# Tuning a minibinder against an SRPBCC family protein from Legionella qingyii

The target, an SRPBCC family protein or possibly one domain of it, has the sequence: MPMEVGIEIHKPMSRLVNFVAQQKNMPLWTCHQSIIATKHGYYEIRSRSRYSLDTKIKKIDESTACIIYKWVHSTYEYQVCIYITKINLKKSYIYMHMTDKKFIPVFKSELRVLKSILEKKDYPEKQRDYLKINRHHIHIYKTF

The starting design is an 80-residue minibinder: NNEEISDKDAAIVNQLINKYTNKLFITKDDDKLSKKEKKEEQKKVIKDARKKLKEELPDQSDSSIKAYVDYVKYRFGMGQ

Here is the predicted structure of the unmutated complex.
């Protein structure tokens, strides 16, 4: 039986969808940090290999969206589905269904970083400041 | 058994998983290494990953550390 793994984030659903659906933001909160943009789309770089990375927003209803990430390299395809649900006008729940329970701690770690980024009150409406948060995030790590 | 990961620790997990996964990919593509040398270096990278994760995340359980290391291995298998 798959397990639901998720976190509440005190931000409107639209903020989560807009942030999570952009491939350029994946390095800020996930373990997928080697993402590049080209004229042909986004790719994850793994040494000499380039995996195309597409996203799709599937609106399930007015309160729920599914963000689909799809990696493709040669004949290899891998897909992750992340759900975002509106709790109320100011609060959302983001989750996925995991069939491999051993990796739950990894996804919880990524969700914790996402929550930290999105809930910073000083910069709620500045999308470009999330790129500056990446530098600040690295700085916090180095001062440990 | 129950552990909550702090914002600080979560950032460290993400960075270390990415770091060691990339080292595995770099080793795979290193034309200066024989097939045997690649396997030995990959084992060393995994051993180093486990050691560094334990050092940087003293409050994380052994099962969580194992999950992070296993995910590095999983990511590497996906990239082959």

The site combines a target helix, which presents Phe103, Pro105, Val106, Ser109, Arg112 and Val113, with a loop running from Trp29 to Ser34 and a polar stretch from Glu44 to Ser49. Helix 1 of the binder crosses all of these, while helix 3 lies against the start of the target helix and reaches toward Cys31 and Glu44. However plausible they seem, all structures and binding effects here are computed, not measured. Each step alters the working design, the best sequence found up to that point.

## Helices 1 and 3 across the site

The first step is Ile26→Glu, at a helix 1 position that only grazes the target's Ser47. Binding after this swap is predicted to remain comparable, and the working design is unchanged. The glutamate is just as marginal a neighbour of Ser47, which suggests that the position is too peripheral for its chemistry to matter much. Contacts appearing elsewhere, including a salt bridge from binder Glu56 to target Lys126, bring no net benefit.

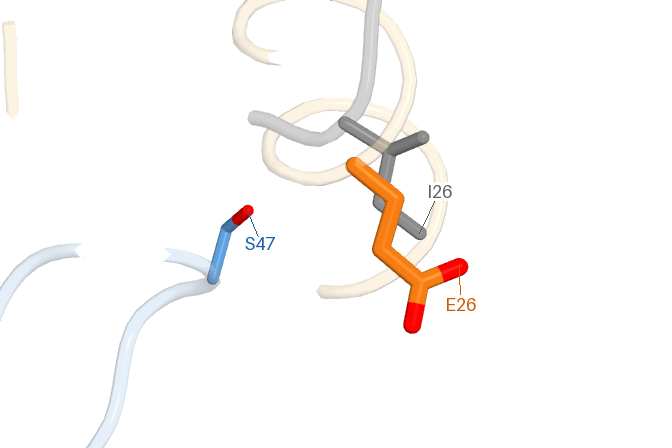
Ile26→Glu beside the target's Ser47, with the old side chain in gray, the new one in orange and target residues in blue. Dashes in these pictures mark polar contacts in a single prediction; only those that persist from model to model count as bonds in the text.

Next comes Leu16→Phe/Tyr71→Lys. Leu16 has no lasting contact with the target, whereas Tyr71, in helix 3, rests against the target's Cys31, Phe103 and Val106. Applied to this binder, the pair is predicted to be highly detrimental, and it is dropped. Lys71 still reaches Phe103 and Val106 but not Cys31, and binder Asn14 also loses touch with that cysteine. A flexible, charged chain is probably a poor substitute for a ring on this nonpolar patch, although Phe16, which stays off the target, could also disturb the binder's fold.

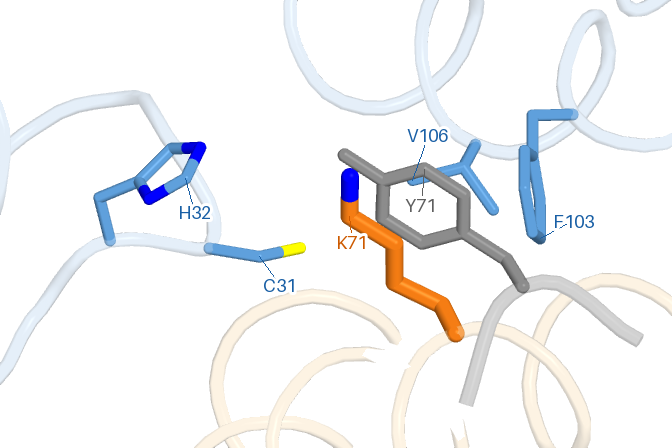
Tyr71→Lys with the target's Cys31, His32, Phe103 and Val106.

Ala10→Leu enlarges a helix 1 residue that lies against the target's Ser109 and Arg112 and shares a backbone-mediated hydrogen bond with Ser109. The modelled consequence is that binding worsens sharply, so alanine stays. The variant cannot be placed on the target with confidence, leaving no new contacts to interpret. The likely explanation is steric: where two helices approach this closely, a methyl group fits and a leucine may force them apart.

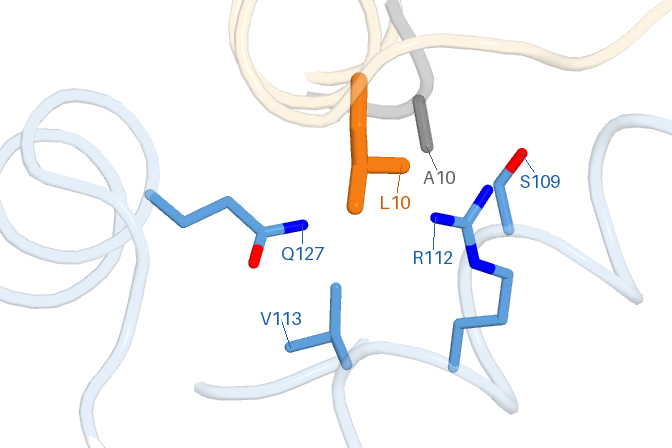
Ala10→Leu with the target's Ser109, Arg112, Val113 and Gln127.

Lys8→Arg/Leu16→Ile changes two helix 1 residues, neither in sustained contact with the target. This variant is expected to keep the affinity of the working design, which it does not replace. Both new side chains also stay out of the interface, and an added salt bridge between binder Asp7 and target Lys120 makes no evident difference. Swaps that preserve charge and hydrophobicity seem to be tolerated here.

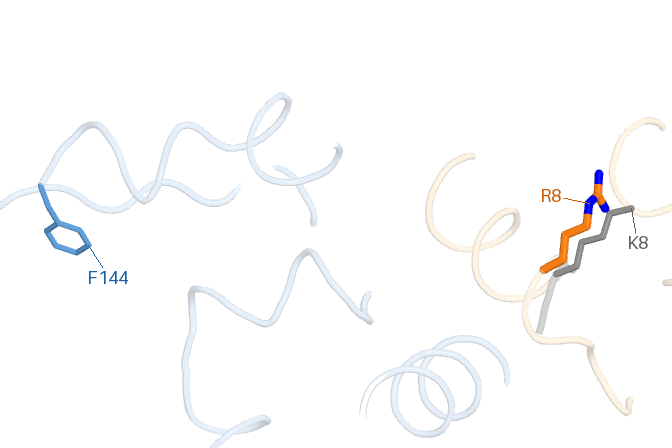
Lys8→Arg with the target's Phe144.

Ala10→Val/Ala11→Gly alters both the alanine facing the target's Ser109 and Arg112 and its neighbour, which brushes the target's Val113. In comparison to the working design, this binder shows a loss of predicted affinity and is set aside. Val10 meets Val113 but gives up the contacts with Ser109 and Arg112, including the hydrogen bond, while Gly11 remains marginal. Crowding at position 10 would agree with the leucine result, but glycine also tends to destabilize helices, so the two effects cannot be separated.

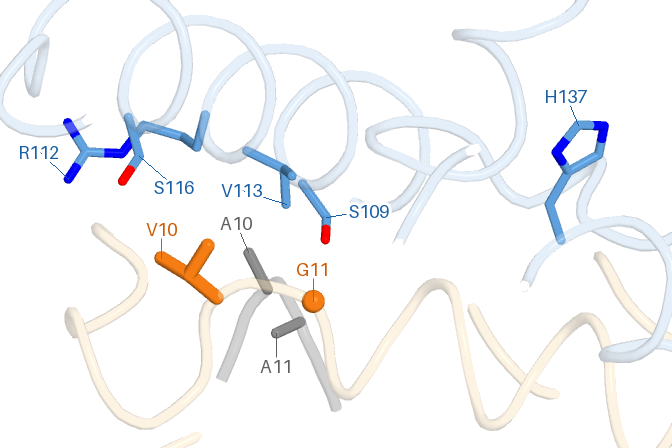
Ala10→Val/Ala11→Gly with the target's Ser109, Arg112, Val113, Ser116 and His137.

## The edges of the interface and the aromatic patch

Gly79→Ser adds a side chain at the end of helix 3, where the glycine has no persistent partner on the target. In the model it appears to have no appreciable effect on binding, and the glycine is retained. The serine finds no partner either. The salt bridge from binder Asp7 to target Arg112 disappears without obvious cost, hinting that this ion pair is not decisive.

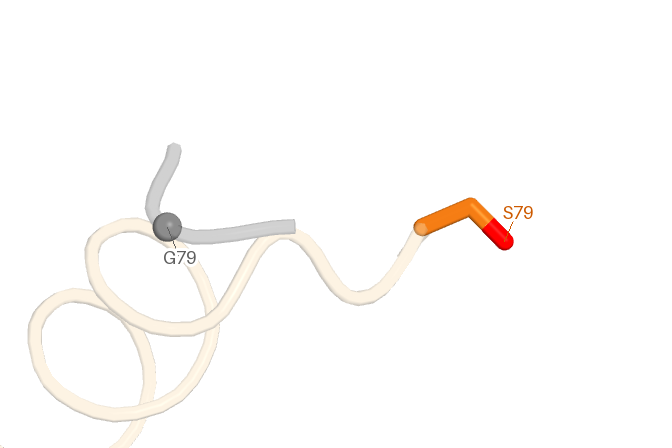
Gly79→Ser, with the old binder laid onto the new pose and no target residue near enough to be drawn.

Asp31→Asn/Tyr74→Ile involves a binder loop residue that forms a salt bridge with the target's Arg48 and a helix 3 ring that leans on the target's Phe103. Predicted binding deteriorates markedly, and neither swap is kept. The uncharged Asn31 no longer engages the target, while Ile74 still touches Phe103. Either the lost charge pairing or the replacement of a broad ring by a branched chain could be responsible. New contacts from helix 1 to the target's Tyr123, Gln127 and Leu131 do not compensate.

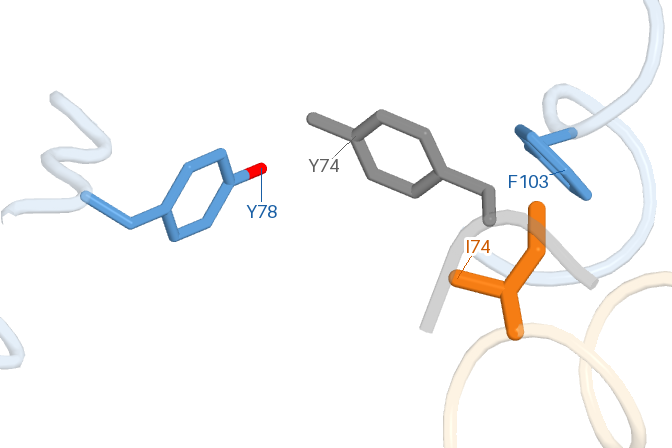
Tyr74→Ile with the target's Tyr78 and Phe103.

Leu16→Tyr/Tyr71→Phe again pairs the binder's noncontacting leucine with the tyrosine that spans the target's Cys31, Phe103 and Val106. The combination is predicted to be detrimental, and the working design stands. Phe71 keeps Phe103 and Val106 but loses Cys31, and Tyr16 makes no steady contact. The milder penalty than with lysine suggests that the ring matters and that the hydroxyl may add something. Both variants also put an aromatic residue at position 16, however, so that remains an alternative cause.

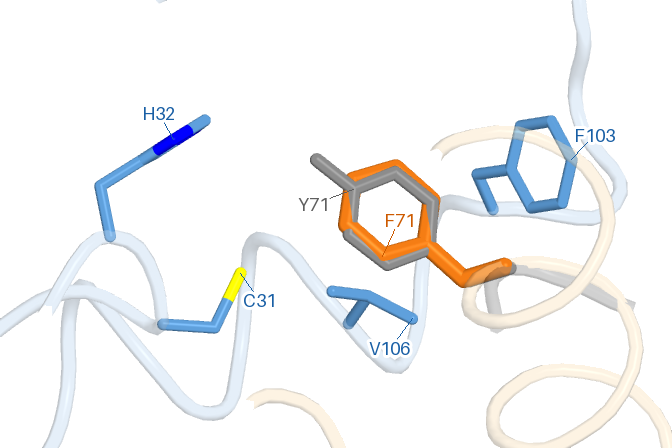
Tyr71→Phe with the target's Cys31, His32, Phe103 and Val106.

Ser64→Phe replaces a small helix 3 residue that only skims the target's Pro105. Binding is computed to hold at about the same level, and the swap is not adopted. The phenylalanine does settle against Pro105, as aromatic rings often do with proline. The contacts do not explain why this brings no gain, though binder Ala67 and Tyr68 already adjoin that proline.

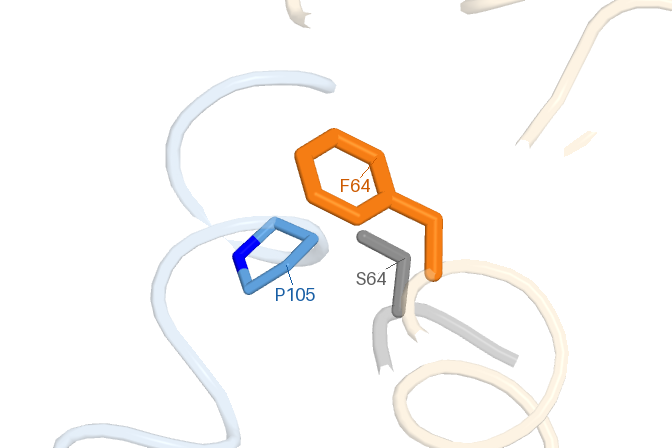
Ser64→Phe with the target's Pro105.

## The two ends of helix 1

Ala10→Leu/Asp31→His changes the binder's close contact with target Ser109 and Arg112 together with its salt bridge to target Arg48. The variant is expected to lose much of its affinity and is discarded. No reliable binding arrangement emerges. Since Leu10 alone gave a similar result, this step says little about histidine at position 31.

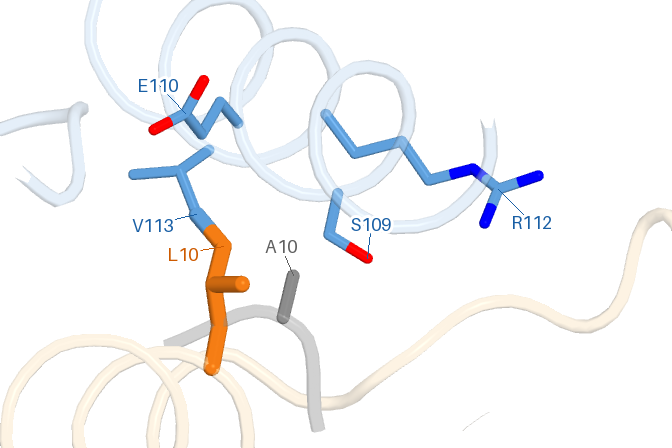
Ala10→Leu with the target's Ser109, Glu110, Arg112 and Val113.

Ala10→Val/Asp29→Thr combines the same alanine with an aspartate at the far end of helix 1. Asp29 lies against the target's Ser47 and Arg48, hydrogen bonding to the serine and, through backbone groups, to the arginine. Compared with the working design, this binder shows a large predicted loss of affinity and is not carried forward. Its placement on the target is again uncertain. The earlier Val10 variant could still be positioned, so Thr29 may add damage, perhaps by disturbing the opposite end of the same helix.

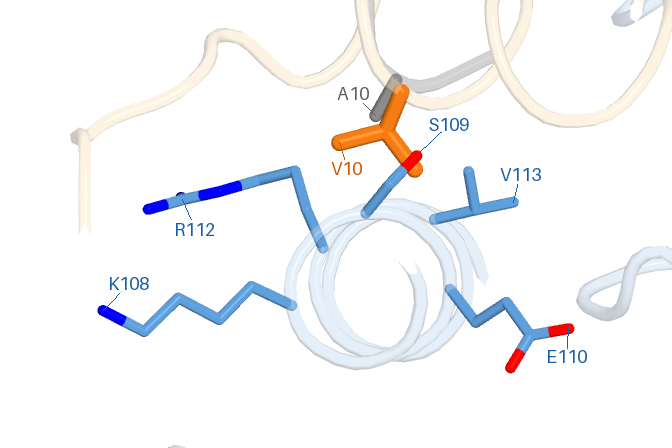
Ala10→Val, with the variant laid onto the earlier design's pose, near the target's Lys108, Ser109, Glu110, Arg112 and Val113.

Asp29→Glu, made alone, lengthens the side chain bonded to the target's Ser47 and Arg48 while preserving its charge. It appears to impair binding in the model, so aspartate remains. Glu29 still touches Arg48, but the hydrogen bonds and the Ser47 contact are gone. This turn of the target evidently asks for more than negative charge, and probably depends on the short reach and particular geometry of aspartate.

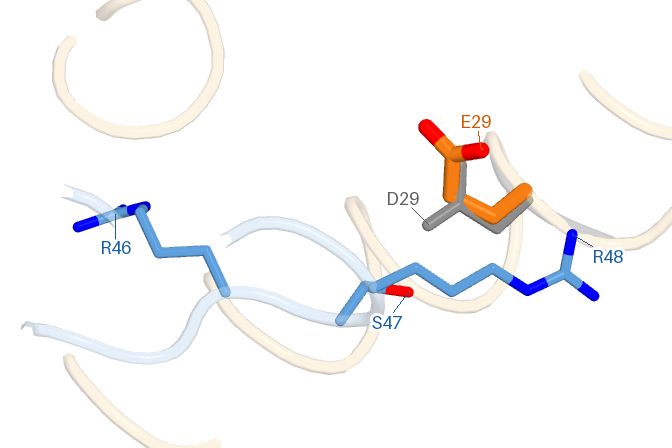
Asp29→Glu with the target's Arg46, Ser47 and Arg48.

Ala11→Val enlarges the helix 1 residue that makes only glancing contact with the target's Val113. Predicted binding improves, and this variant becomes the working design. Val11 now sits firmly against Val113, and the added nonpolar contact is the likely source of the gain. Adjacent positions thus behave differently: position 10 seems to have no spare room, while position 11 has a gap that valine can fill.

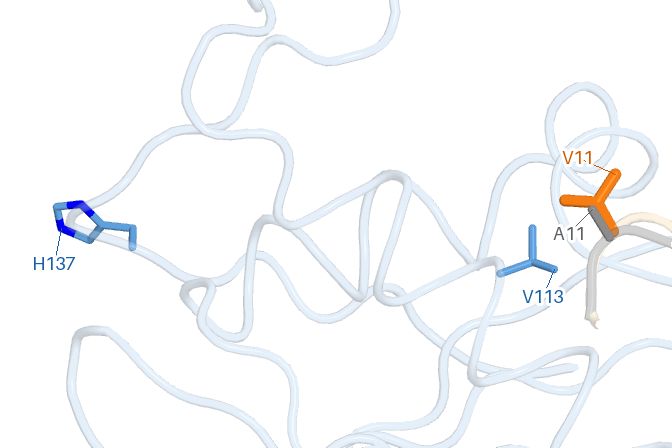
Ala11→Val with the target's Val113 and His137.

## The surface around the target's Arg46

Phe25→Met replaces a helix 1 ring that lies against the target's Arg46. On the Val11 background, it is predicted to be detrimental and is not retained. Met25 still touches Arg46, but hydrogen bonds from binder Asn18 to target Gln33 and from binder Asn22 to target Ser34 are lost. Helix 3 gains backbone-mediated bonds to Arg46 without making up the difference. A flat ring can stack against arginine and attract its positive charge, which a flexible methionine probably does less well.

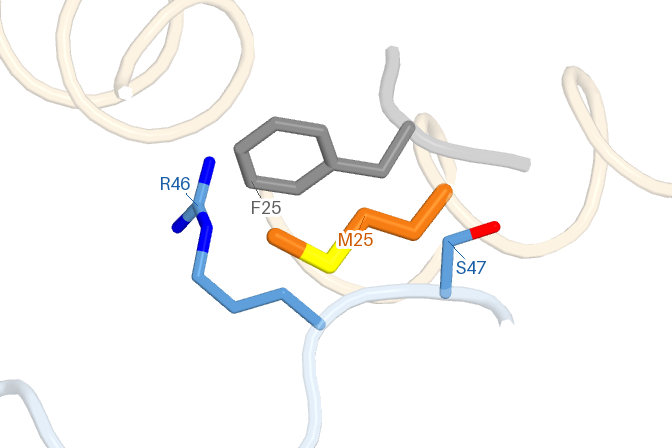
Phe25→Met with the target's Arg46 and Ser47.

Thr21→Val/Arg75→Met alters both interface helices. Thr21 has no stable target contact. Arg75 hydrogen bonds to the backbone of the target's Cys31, touches His32 and forms a salt bridge with Glu44, but also sits near the like-charged Arg46. The computed result is that binding improves, and both swaps join Val11 in the working design.

Val21 now lies against the target's Arg46, Met75 nestles against Cys31 and His32, and binder Asn18 and Asn22 gain hydrogen bonds to Arg46. Removing a repelling charge and supplying a nonpolar neighbour may let that arginine settle into the interface, outweighing the lost salt bridge. Neither swap is tested alone, so the credit is shared.

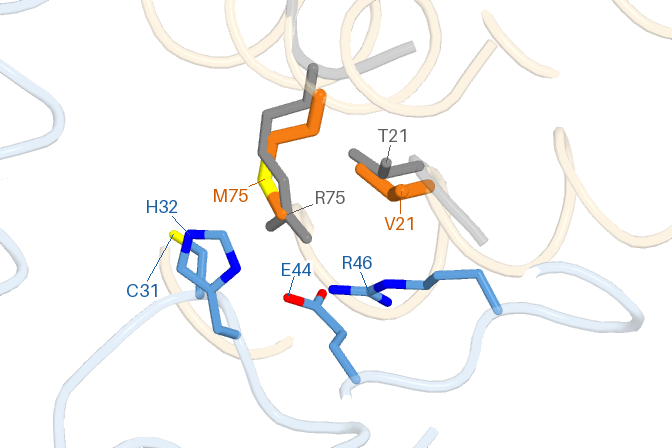
Thr21→Val/Arg75→Met with the target's Cys31, His32, Glu44 and Arg46.

Phe25→Ile acts on a ring that, in this working design, contacts the target's Arg46 and Ser49. The variant is expected to lose a great deal of affinity, and phenylalanine is kept. Ile25 touches Arg46 and Ser47 but not Ser49. Binder Asn18 loses its backbone-mediated bond to Arg46, and binder Asn14 loses its contacts with target Thr30 and Ser109. Together with the methionine result, this suggests that hydrophobicity alone is insufficient and that the ring helps seat helix 1 as a whole.

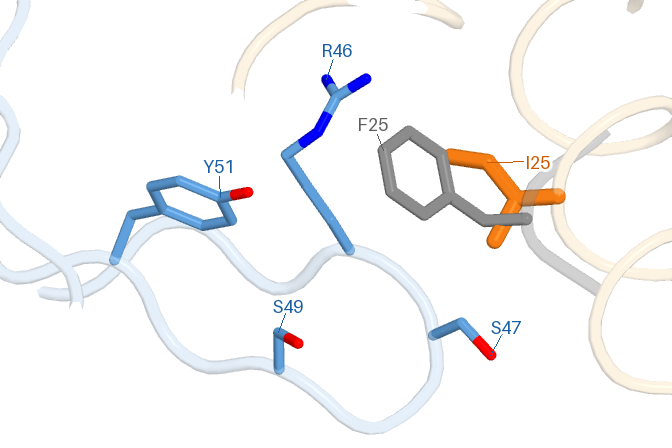
Phe25→Ile with the target's Arg46, Ser47, Ser49 and Tyr51.

## What the target wants from a binder

The best design overall carries Ala11→Val/Thr21→Val/Arg75→Met. It is predicted to bind far better than the starting design, with a confidently modelled interface.

Its sequence is: NNEEISDKDAVIVNQLINKYVNKLFITKDDDKLSKKEKKEEQKKVIKDARKKLKEELPDQSDSSIKAYVDYVKYMFGMGQ

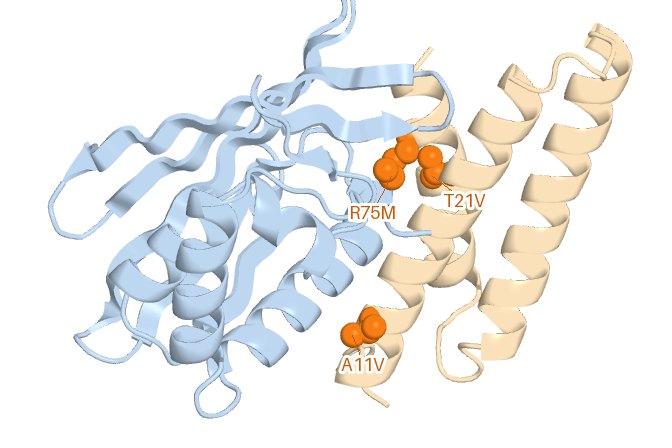
The final complex, with the target in pale blue, the binder in pale orange and the side chains that differ from the start as orange spheres.

Along the target helix, the predictions favor a small residue at binder position 10, against Ser109 and Arg112, and valine at position 11, against Val113. They also favor keeping binder Tyr71 and Tyr74 by the target's Phe103, although both were changed only alongside other residues.

Around the target's Arg46, the preferred arrangement is an aromatic ring at binder position 25, with Val21 and an uncharged Met75 taken as a pair, and with Asn18 and Asn22 supplying hydrogen bonds. The target's Ser47 and Arg48 are best matched by aspartate at binder position 29 and, less certainly, a negative charge at position 31.

The predictions argue against bulk at binder position 10, aliphatic replacements for Phe25, a longer acid at position 29 and, tentatively, positive charge at position 71 or 75. Binder positions 8, 26, 64 and 79 tolerate the swaps tried but offer no predicted gain, a reminder that an added contact does not necessarily make a better design.